The target here is a HicA family toxin from a bacterial type II toxin-antitoxin system, and the binder is a nanobody of 119 residues. HicA toxins are small RNA-cutting proteins, normally held in check by a partner antitoxin. Nothing described below was made or tested in a laboratory: the structures are computed, and so is every effect on binding.

Target sequence: MAVREKRQIEGALERKGFTCRVTDHKYYYYYSLAGKKTLVKTKVSLGGKPKTIGGDLLSFMARQCKLTTPEFLELVDCTMDQKIYERVLFDRGLSLE

Starting nanobody: EVQLVESGGGVVQPGGSLRLSCAASGSISDDNVMAWYRQAPGKQRELVALIFDDGNIDSADSVKGRFTISRVNAKDTVYLQMNSLRPEDTALYYCYMLQYLRDDDVSYWGQGTLVTVSS

Here is the predicted structure of the unmutated complex.
């Protein structure tokens, strides 16, 4: 059962090309290396509870990012950089231009 | 508070079809994920299919092309159309909802509906 700190996930998303917009949640939108806002997005709650993300929520975030859970953990742990991530999105058919 | 009630389970022969439904009631926000999970005897509960609040769907590789999740207007009811059923699909099928609230995300489970695929 993989679990990560919410702040770690948030920081990784920002470093990997996601831009945060705060309304009722913190929404993270992926902008491609070409600067295009893509259809890829995910979100986390505003509150301090829970301080970690795991289980079903983690897997749903991964799927929203068009990744398997192990791939999402590579993104969060910074073993996958944005260039590799964008290649994955391209290979999976997302519009990045 | 949300309550989930599944229906549509039963006994079918291999190759047959079933349609499961899940009715949600209570304080339902528009911002939720609904999903179907299943648990076969002696196995861990596994995700079968899910539908996000924006209408995007996903499913487990083991059921792709055979099972289809859908949602009716008002986001109160989700269906699982199961085609080309096989004995390995025999399981207790659970409805699940993750509701995105401002300060937290809350999950709910149904009681389950039994699907038995046998001759």

Residues are numbered sequentially along each chain as shown. In the starting model, the nanobody sits against a helix of the target and the loops and strands beside it. Phe60, on that helix, is the greasy centre of the site: the binder's Val33 (CDR1), Phe52 (CDR2), and Tyr96 and Leu98 (both CDR3) all rest against it. Charged pairs surround this patch. Binder Asp58 pairs with target Arg63, while binder Asp31 and Asp53 both pair with target Lys43. Asp31 also lies near target Asp24, a like-charged neighbour. Further along CDR3, Tyr100 covers target His25 and Lys43, the backbone of Leu101 hydrogen-bonds to His25, and Arg102 meets target Leu46 through both its backbone and its side chain. From the framework, Tyr37 hydrogen-bonds to target Asp56.

The first variant has three substitutions: leucine in place of Phe52, glutamine in place of Asp58 and valine in place of Leu98. Their combined effect on predicted binding, judged against the starting design, is a large reduction. Phe52 and Leu98 both covered Phe60, and Asp58 held Arg63 by charge. The model finds no dependable placement for the variant, so its new contacts can't be read. Glutamine has no charge to offer Arg63, which may contribute, but the three changes can't be separated. The starting design remains the running best.

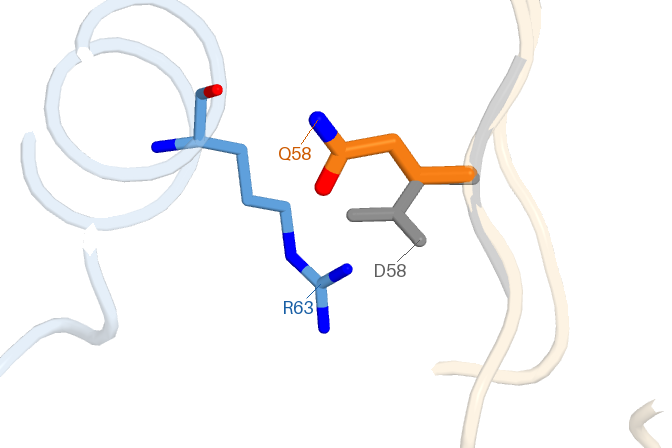
Glutamine (orange) in place of the binder's Asp58 (gray), laid onto the earlier pose beside target Arg63 (blue). These views use one predicted model apiece and draw its polar contacts as dashes; the text follows the consensus of the predictions, so the two can differ.

The second variant puts aspartate in place of Leu50 in CDR2 and glutamate in place of Asp103 in CDR3. Per the model, this pair probably impairs recognition of the target. Leu50 only grazed Arg63, whereas the new aspartate forms a salt bridge with it and also touches Phe60. Glu103 stays on the fringe, near target Ser45 and Gly47, much as Asp103 did. Elsewhere, Asp53 loses its salt bridge with Lys43, so one charged contact may simply have been traded for another. The pair is not kept.

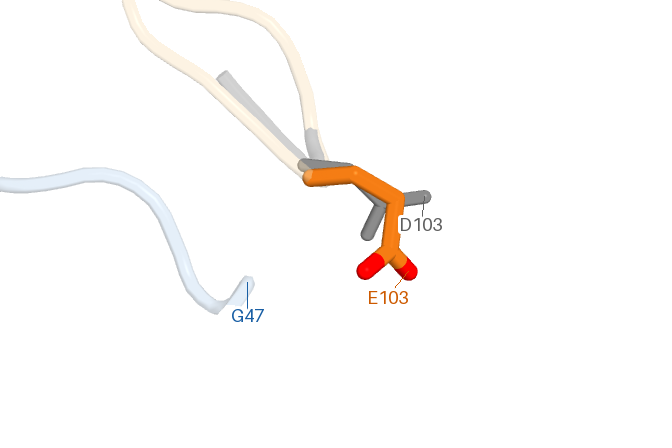
Glutamate in place of Asp103, near target Gly47.

With asparagine in place of Asp104, in CDR3, the predicted hold of the binder on the target is about unchanged. Asp104 lightly brushes target Ser45, Lys49 and Pro50, and the asparagine brushes the same three. Removing a charge from such a loose contact seems to matter little. The running best stays as it was.

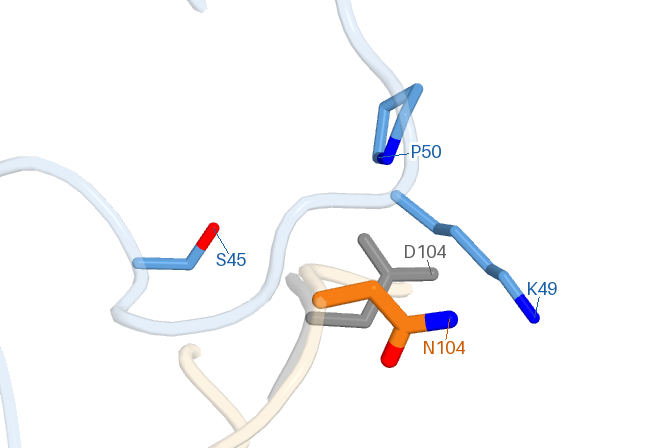
Asparagine in place of Asp104, near target Ser45, Lys49 and Pro50.

Next come valine in place of Leu50 and tyrosine in place of Asp103, set against the running best: in predicted binding, the advantage goes to the variant. Val50 now rests on Phe60, which Leu50 did not, and Tyr103 lies against Leu46 where the aspartate made only passing contact. Binder Leu47 also reaches Phe60, and the backbone of Tyr100 gains a hydrogen bond to His25. An aromatic ring offers Leu46 a greasy surface that a small acid lacks, a plausible part of the gain, though the two substitutions aren't isolated. Both are carried forward.

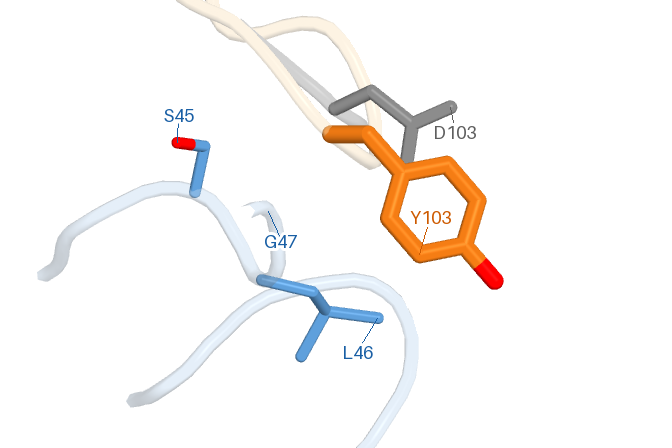
Tyrosine in place of Asp103, near target Ser45, Leu46 and Gly47.

Now isoleucine replaces Val33, glycine replaces Leu98 and phenylalanine replaces Tyr103. The expected effect on affinity is detrimental. Ile33 still covers Phe60 and Phe103 still covers Leu46, but Gly98 merely skims target Leu57 and no longer reaches Phe60. New contacts appear too, including a salt bridge from binder Arg45 to Asp56, yet they don't rescue the ranking. Losing the side chain at 98 is the most visible cost, though the trio can't be untangled. None of the three is kept.

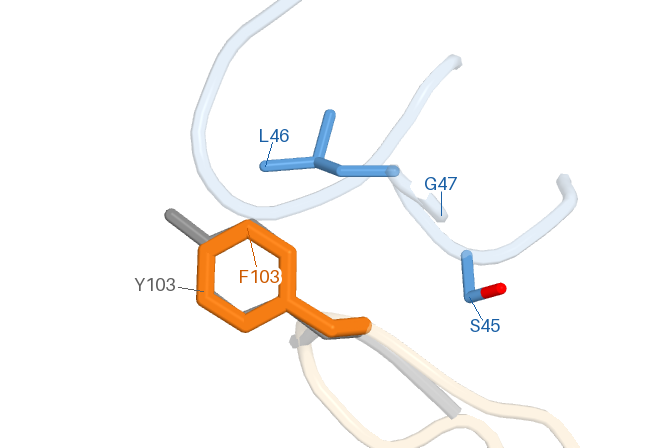
Phenylalanine in place of Tyr103, near target Ser45, Leu46 and Gly47.

Binding-wise, the variant with lysine in place of Tyr103 is predicted to be impaired. Tyr103 lay against Leu46; the lysine only skirts Ser45, Gly47, Gly48 and Lys51, and the backbone hydrogen bond from Leu101 to His25 disappears. A positive charge near a target lysine, without the aromatic contact, is a likely reason. Tyr103 stays.

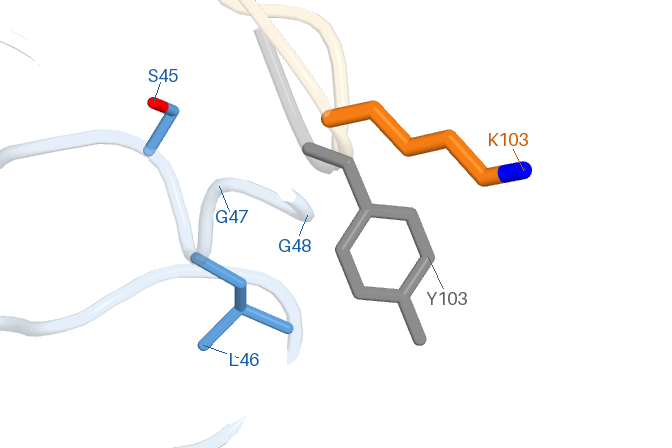
Lysine in place of Tyr103, near target Ser45, Leu46, Gly47 and Gly48.

The effect of tyrosine in place of Asp105 on predicted binding, judged against the running best, is an improvement. Asp105, in CDR3, made one hydrogen bond to Ser45. Tyr105 lies against Val44, Ser45, Pro50 and Leu57, and its side chain hydrogen-bonds to the backbone of Ser45. The backbone hydrogen bond from Tyr100 to His25 is lost, but the larger, partly greasy side chain probably more than pays for it. The substitution is carried forward.

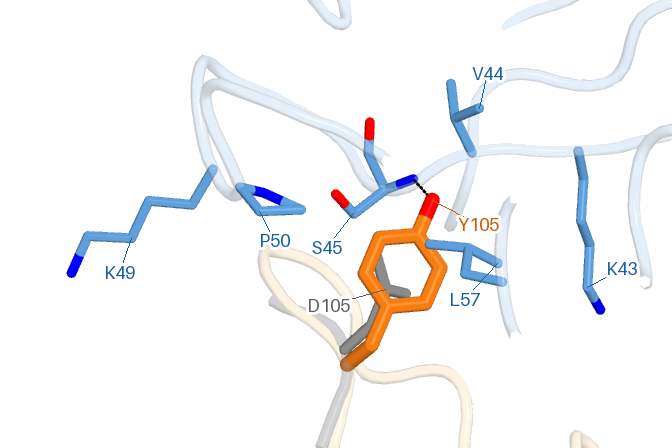
Tyrosine in place of Asp105, among target Lys43, Val44, Ser45, Lys49, Pro50 and Leu57.

Per the model, valine in place of Ser107, near the end of CDR3, probably leaves recognition of the target about intact. Neither side chain has a lasting contact with the target. Tyr105 does lose its contacts with Val44 and Ser45, including the hydrogen bond, and the contacts don't explain why that costs nothing in the ranking. The running best keeps Ser107.

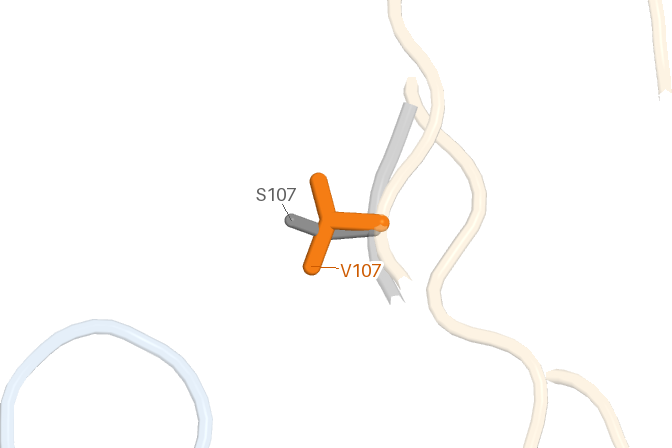
Valine in place of Ser107, with no target residue close enough to be drawn.

With glycine in place of Val50 and serine in place of Tyr100, the hold of the binder on the target is predicted to loosen greatly. Val50 covered Phe60, and Tyr100 covered His25 and Lys43. Again the model can't settle on a placement, so there are no new contacts to compare. Both substitutions strip away bulk, which may be the problem, but the blame can't be divided. Neither is kept.

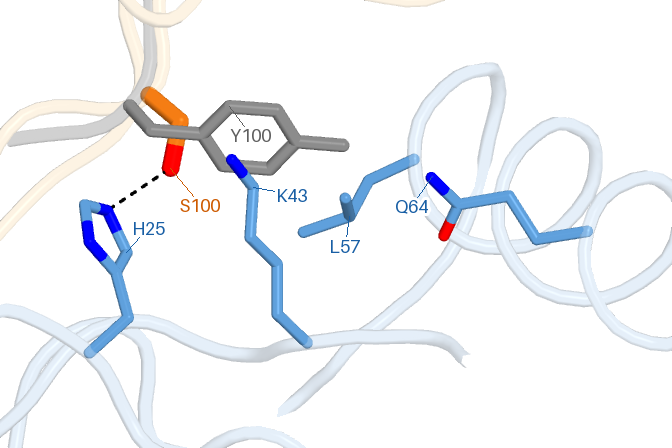
Serine in place of Tyr100, near target His25, Lys43, Leu57 and Gln64.

Set isoleucine in place of Asp58 against the running best, and the predicted binding advantage lies with the running best. Asp58 both touched Arg63 and formed a salt bridge with it; isoleucine keeps the touch and loses the bridge. Binder Asp54 also lets go of target Lys41. A greasy side chain can't answer Arg63's positive charge, the likely reason for the drop. Asp58 stays.

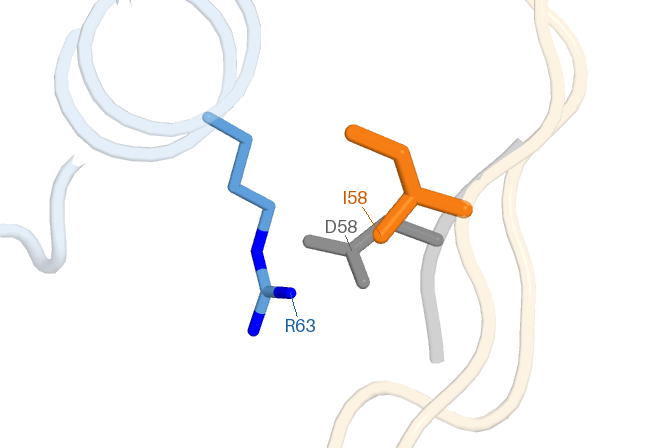
Isoleucine in place of Asp58, beside target Arg63.

Lysine in place of Tyr103 comes up again, this time in a binder that also has Tyr105. The expected effect on affinity is detrimental. The lysine leaves Leu46 and just grazes Lys49. Tyr100 shifts from His25 to Ser45, and Asp58 loses its packing against Arg63. As before, a positive side chain beside a target lysine is a poor stand-in for an aromatic one. The running best is unchanged.

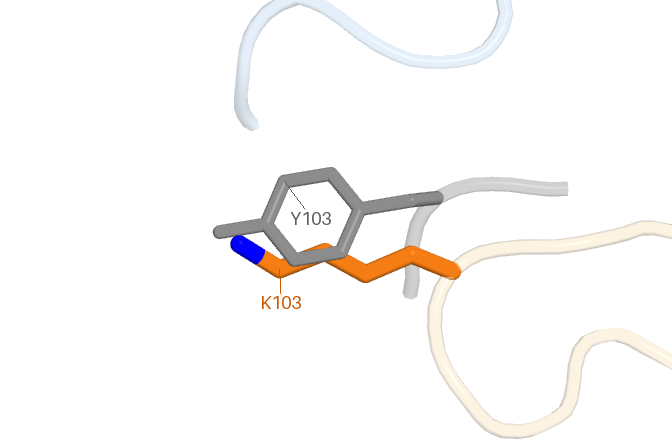
Lysine in place of Tyr103, with the old binder laid onto the new pose and no target residue close enough to be drawn.

Binding-wise, the variant with histidine in place of Tyr96 and asparagine in place of Asp104 is predicted to be about unchanged. Tyr96 touched Asp56 and Phe60; His96 keeps Phe60 but gives up Asp56. Asn104 grazes the same residues as Asp104. Histidine is smaller but still aromatic, which may be enough for Phe60. Neither substitution is carried forward.

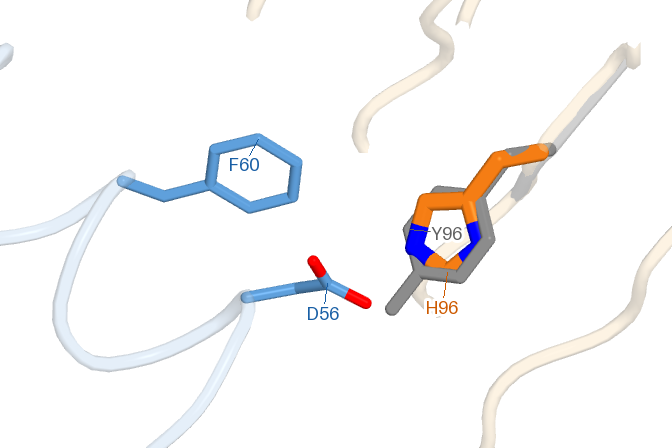
Histidine in place of Tyr96, near target Asp56 and Phe60.

Two neighbours in CDR3 change together: serine in place of Arg102 and aspartate in place of Tyr103. Their effect on predicted binding, judged against the running best, is a reduction. Arg102 lay along Asp24 and Leu46, with a backbone hydrogen bond to Leu46. Ser102 keeps the backbone link but not the side-chain contacts, and Asp103 only brushes the loop that Tyr103 covered. Leu101 also loses its hydrogen bond to His25. Two large side chains have given way to small ones, a probable cause. The pair is dropped.

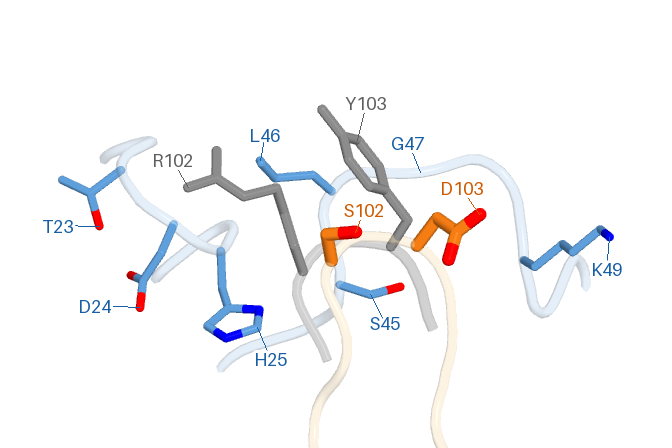
Serine in place of Arg102 and aspartate in place of Tyr103, near target Thr23, Asp24, His25, Ser45, Leu46, Gly47 and Lys49.

Per the model, asparagine in place of Arg102 probably impairs recognition of the target. Every lasting contact at this position goes, the backbone link to Leu46 included, and Tyr100 moves from His25 to Ser45. The shorter, uncharged side chain probably can't cover what arginine did. Arg102 stays.

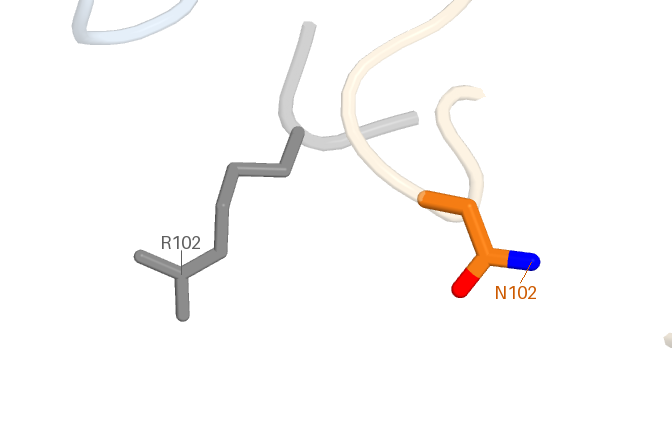
Asparagine in place of Arg102, with the old binder laid onto the new pose and no target residue close enough to be drawn.

Another trio follows: alanine in place of Val33, histidine in place of Tyr96 and valine in place of Ser107. With these, the hold of the binder on the target is predicted to tighten. Ala33 still touches Phe60. His96 touches both Asp56 and Phe60 and adds a hydrogen bond to Asp56, while Val107 grazes Asp56 and Leu98 now reaches it. Tyr100 loses His25, and Asp54 loses Lys41. The polar ring of histidine suits an acidic neighbour, which may help, but credit belongs to the trio. All three are carried forward.

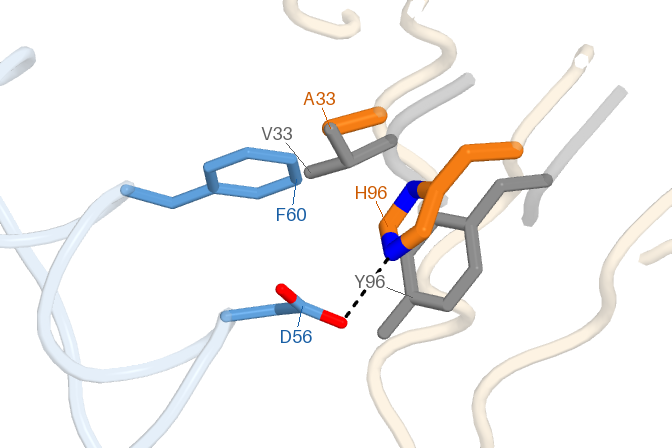
Histidine in place of Tyr96 and alanine in place of Val33, near target Asp56 and Phe60.

Phenylalanine in place of Leu98, compared with the running best, gives a predicted binding advantage to the running best. The new ring touches the same three residues as leucine did: Asp56, Leu57 and Phe60. Around it, though, Ala33 loses Phe60 and Phe52 loses Arg63. The larger side chain may be crowding its neighbours. Leu98 stays.

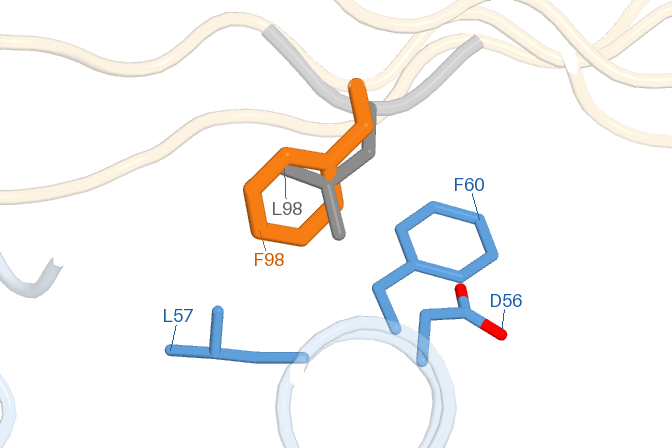
Phenylalanine in place of Leu98, near target Asp56, Leu57 and Phe60.

Serine in place of Arg102 and aspartate in place of Tyr103 return as a pair, now alongside Ala33, His96 and Val107. The expected effect on affinity is detrimental. Ser102 keeps its backbone link to Leu46 but not the side-chain contact, Asp103 again only skims the loop, and Tyr105 loses Pro50. The loss of side-chain bulk over Leu46 is again the likely reason. The running best is unchanged.

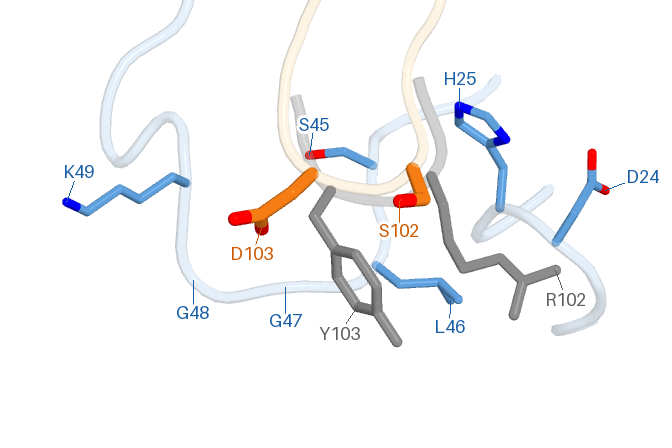
Serine in place of Arg102 and aspartate in place of Tyr103, near target Asp24, His25, Ser45, Leu46, Gly47, Gly48 and Lys49.

That leaves the variant with Ala33, His96 and Val107 as the overall best. It differs from the starting design at six positions, the others being Val50, Tyr103 and Tyr105, and it is predicted to bind far better.

Best design: EVQLVESGGGVVQPGGSLRLSCAASGSISDDNAMAWYRQAPGKQRELVAVIFDDGNIDSADSVKGRFTISRVNAKDTVYLQMNSLRPEDTALYYCHMLQYLRYDYVVYWGQGTLVTVSS

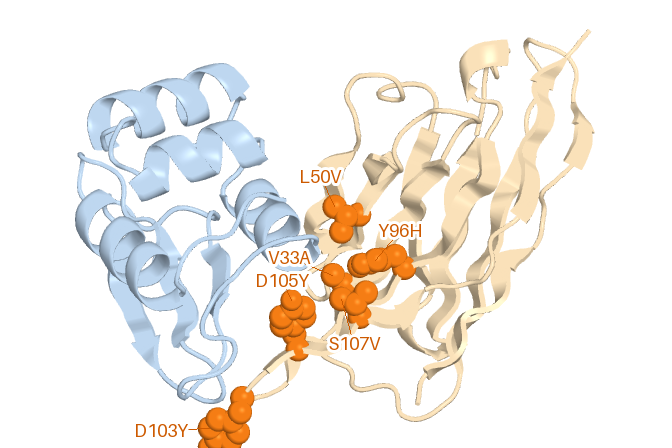
The whole final complex, with the target in pale blue, the binder in pale orange and the side chains that differ from the start as orange spheres.

What do the predictions favor against this target? First, a snug greasy cluster over Phe60. Leucine at 98 looks well sized: phenylalanine alone is worse, and valine and glycine appear only in losing groups. Valine at 50 and alanine at 33 arrive in winning groups, so their own shares are unknown. Histidine at 96 is tolerated in one pairing and part of a gain in another.

Second, an acid at 58 to answer Arg63; isoleucine alone costs binding, and glutamine belongs to a trio that fails badly.

Third, broad side chains along the loop from Ser45 to Pro50. Tyrosine at 105 has the clearest support, since it helps on its own. Tyrosine at 103 arrives with Val50, but replacing it with lysine hurts twice, and aspartate beside Ser102 does no better. Arginine at 102 is worth keeping, as asparagine alone is worse.

Positions 104 and 107 look forgiving: asparagine at 104 and valine at 107 each make little difference alone. The things to avoid are lysine at 103, a lost charge at 58, and extra bulk at 98.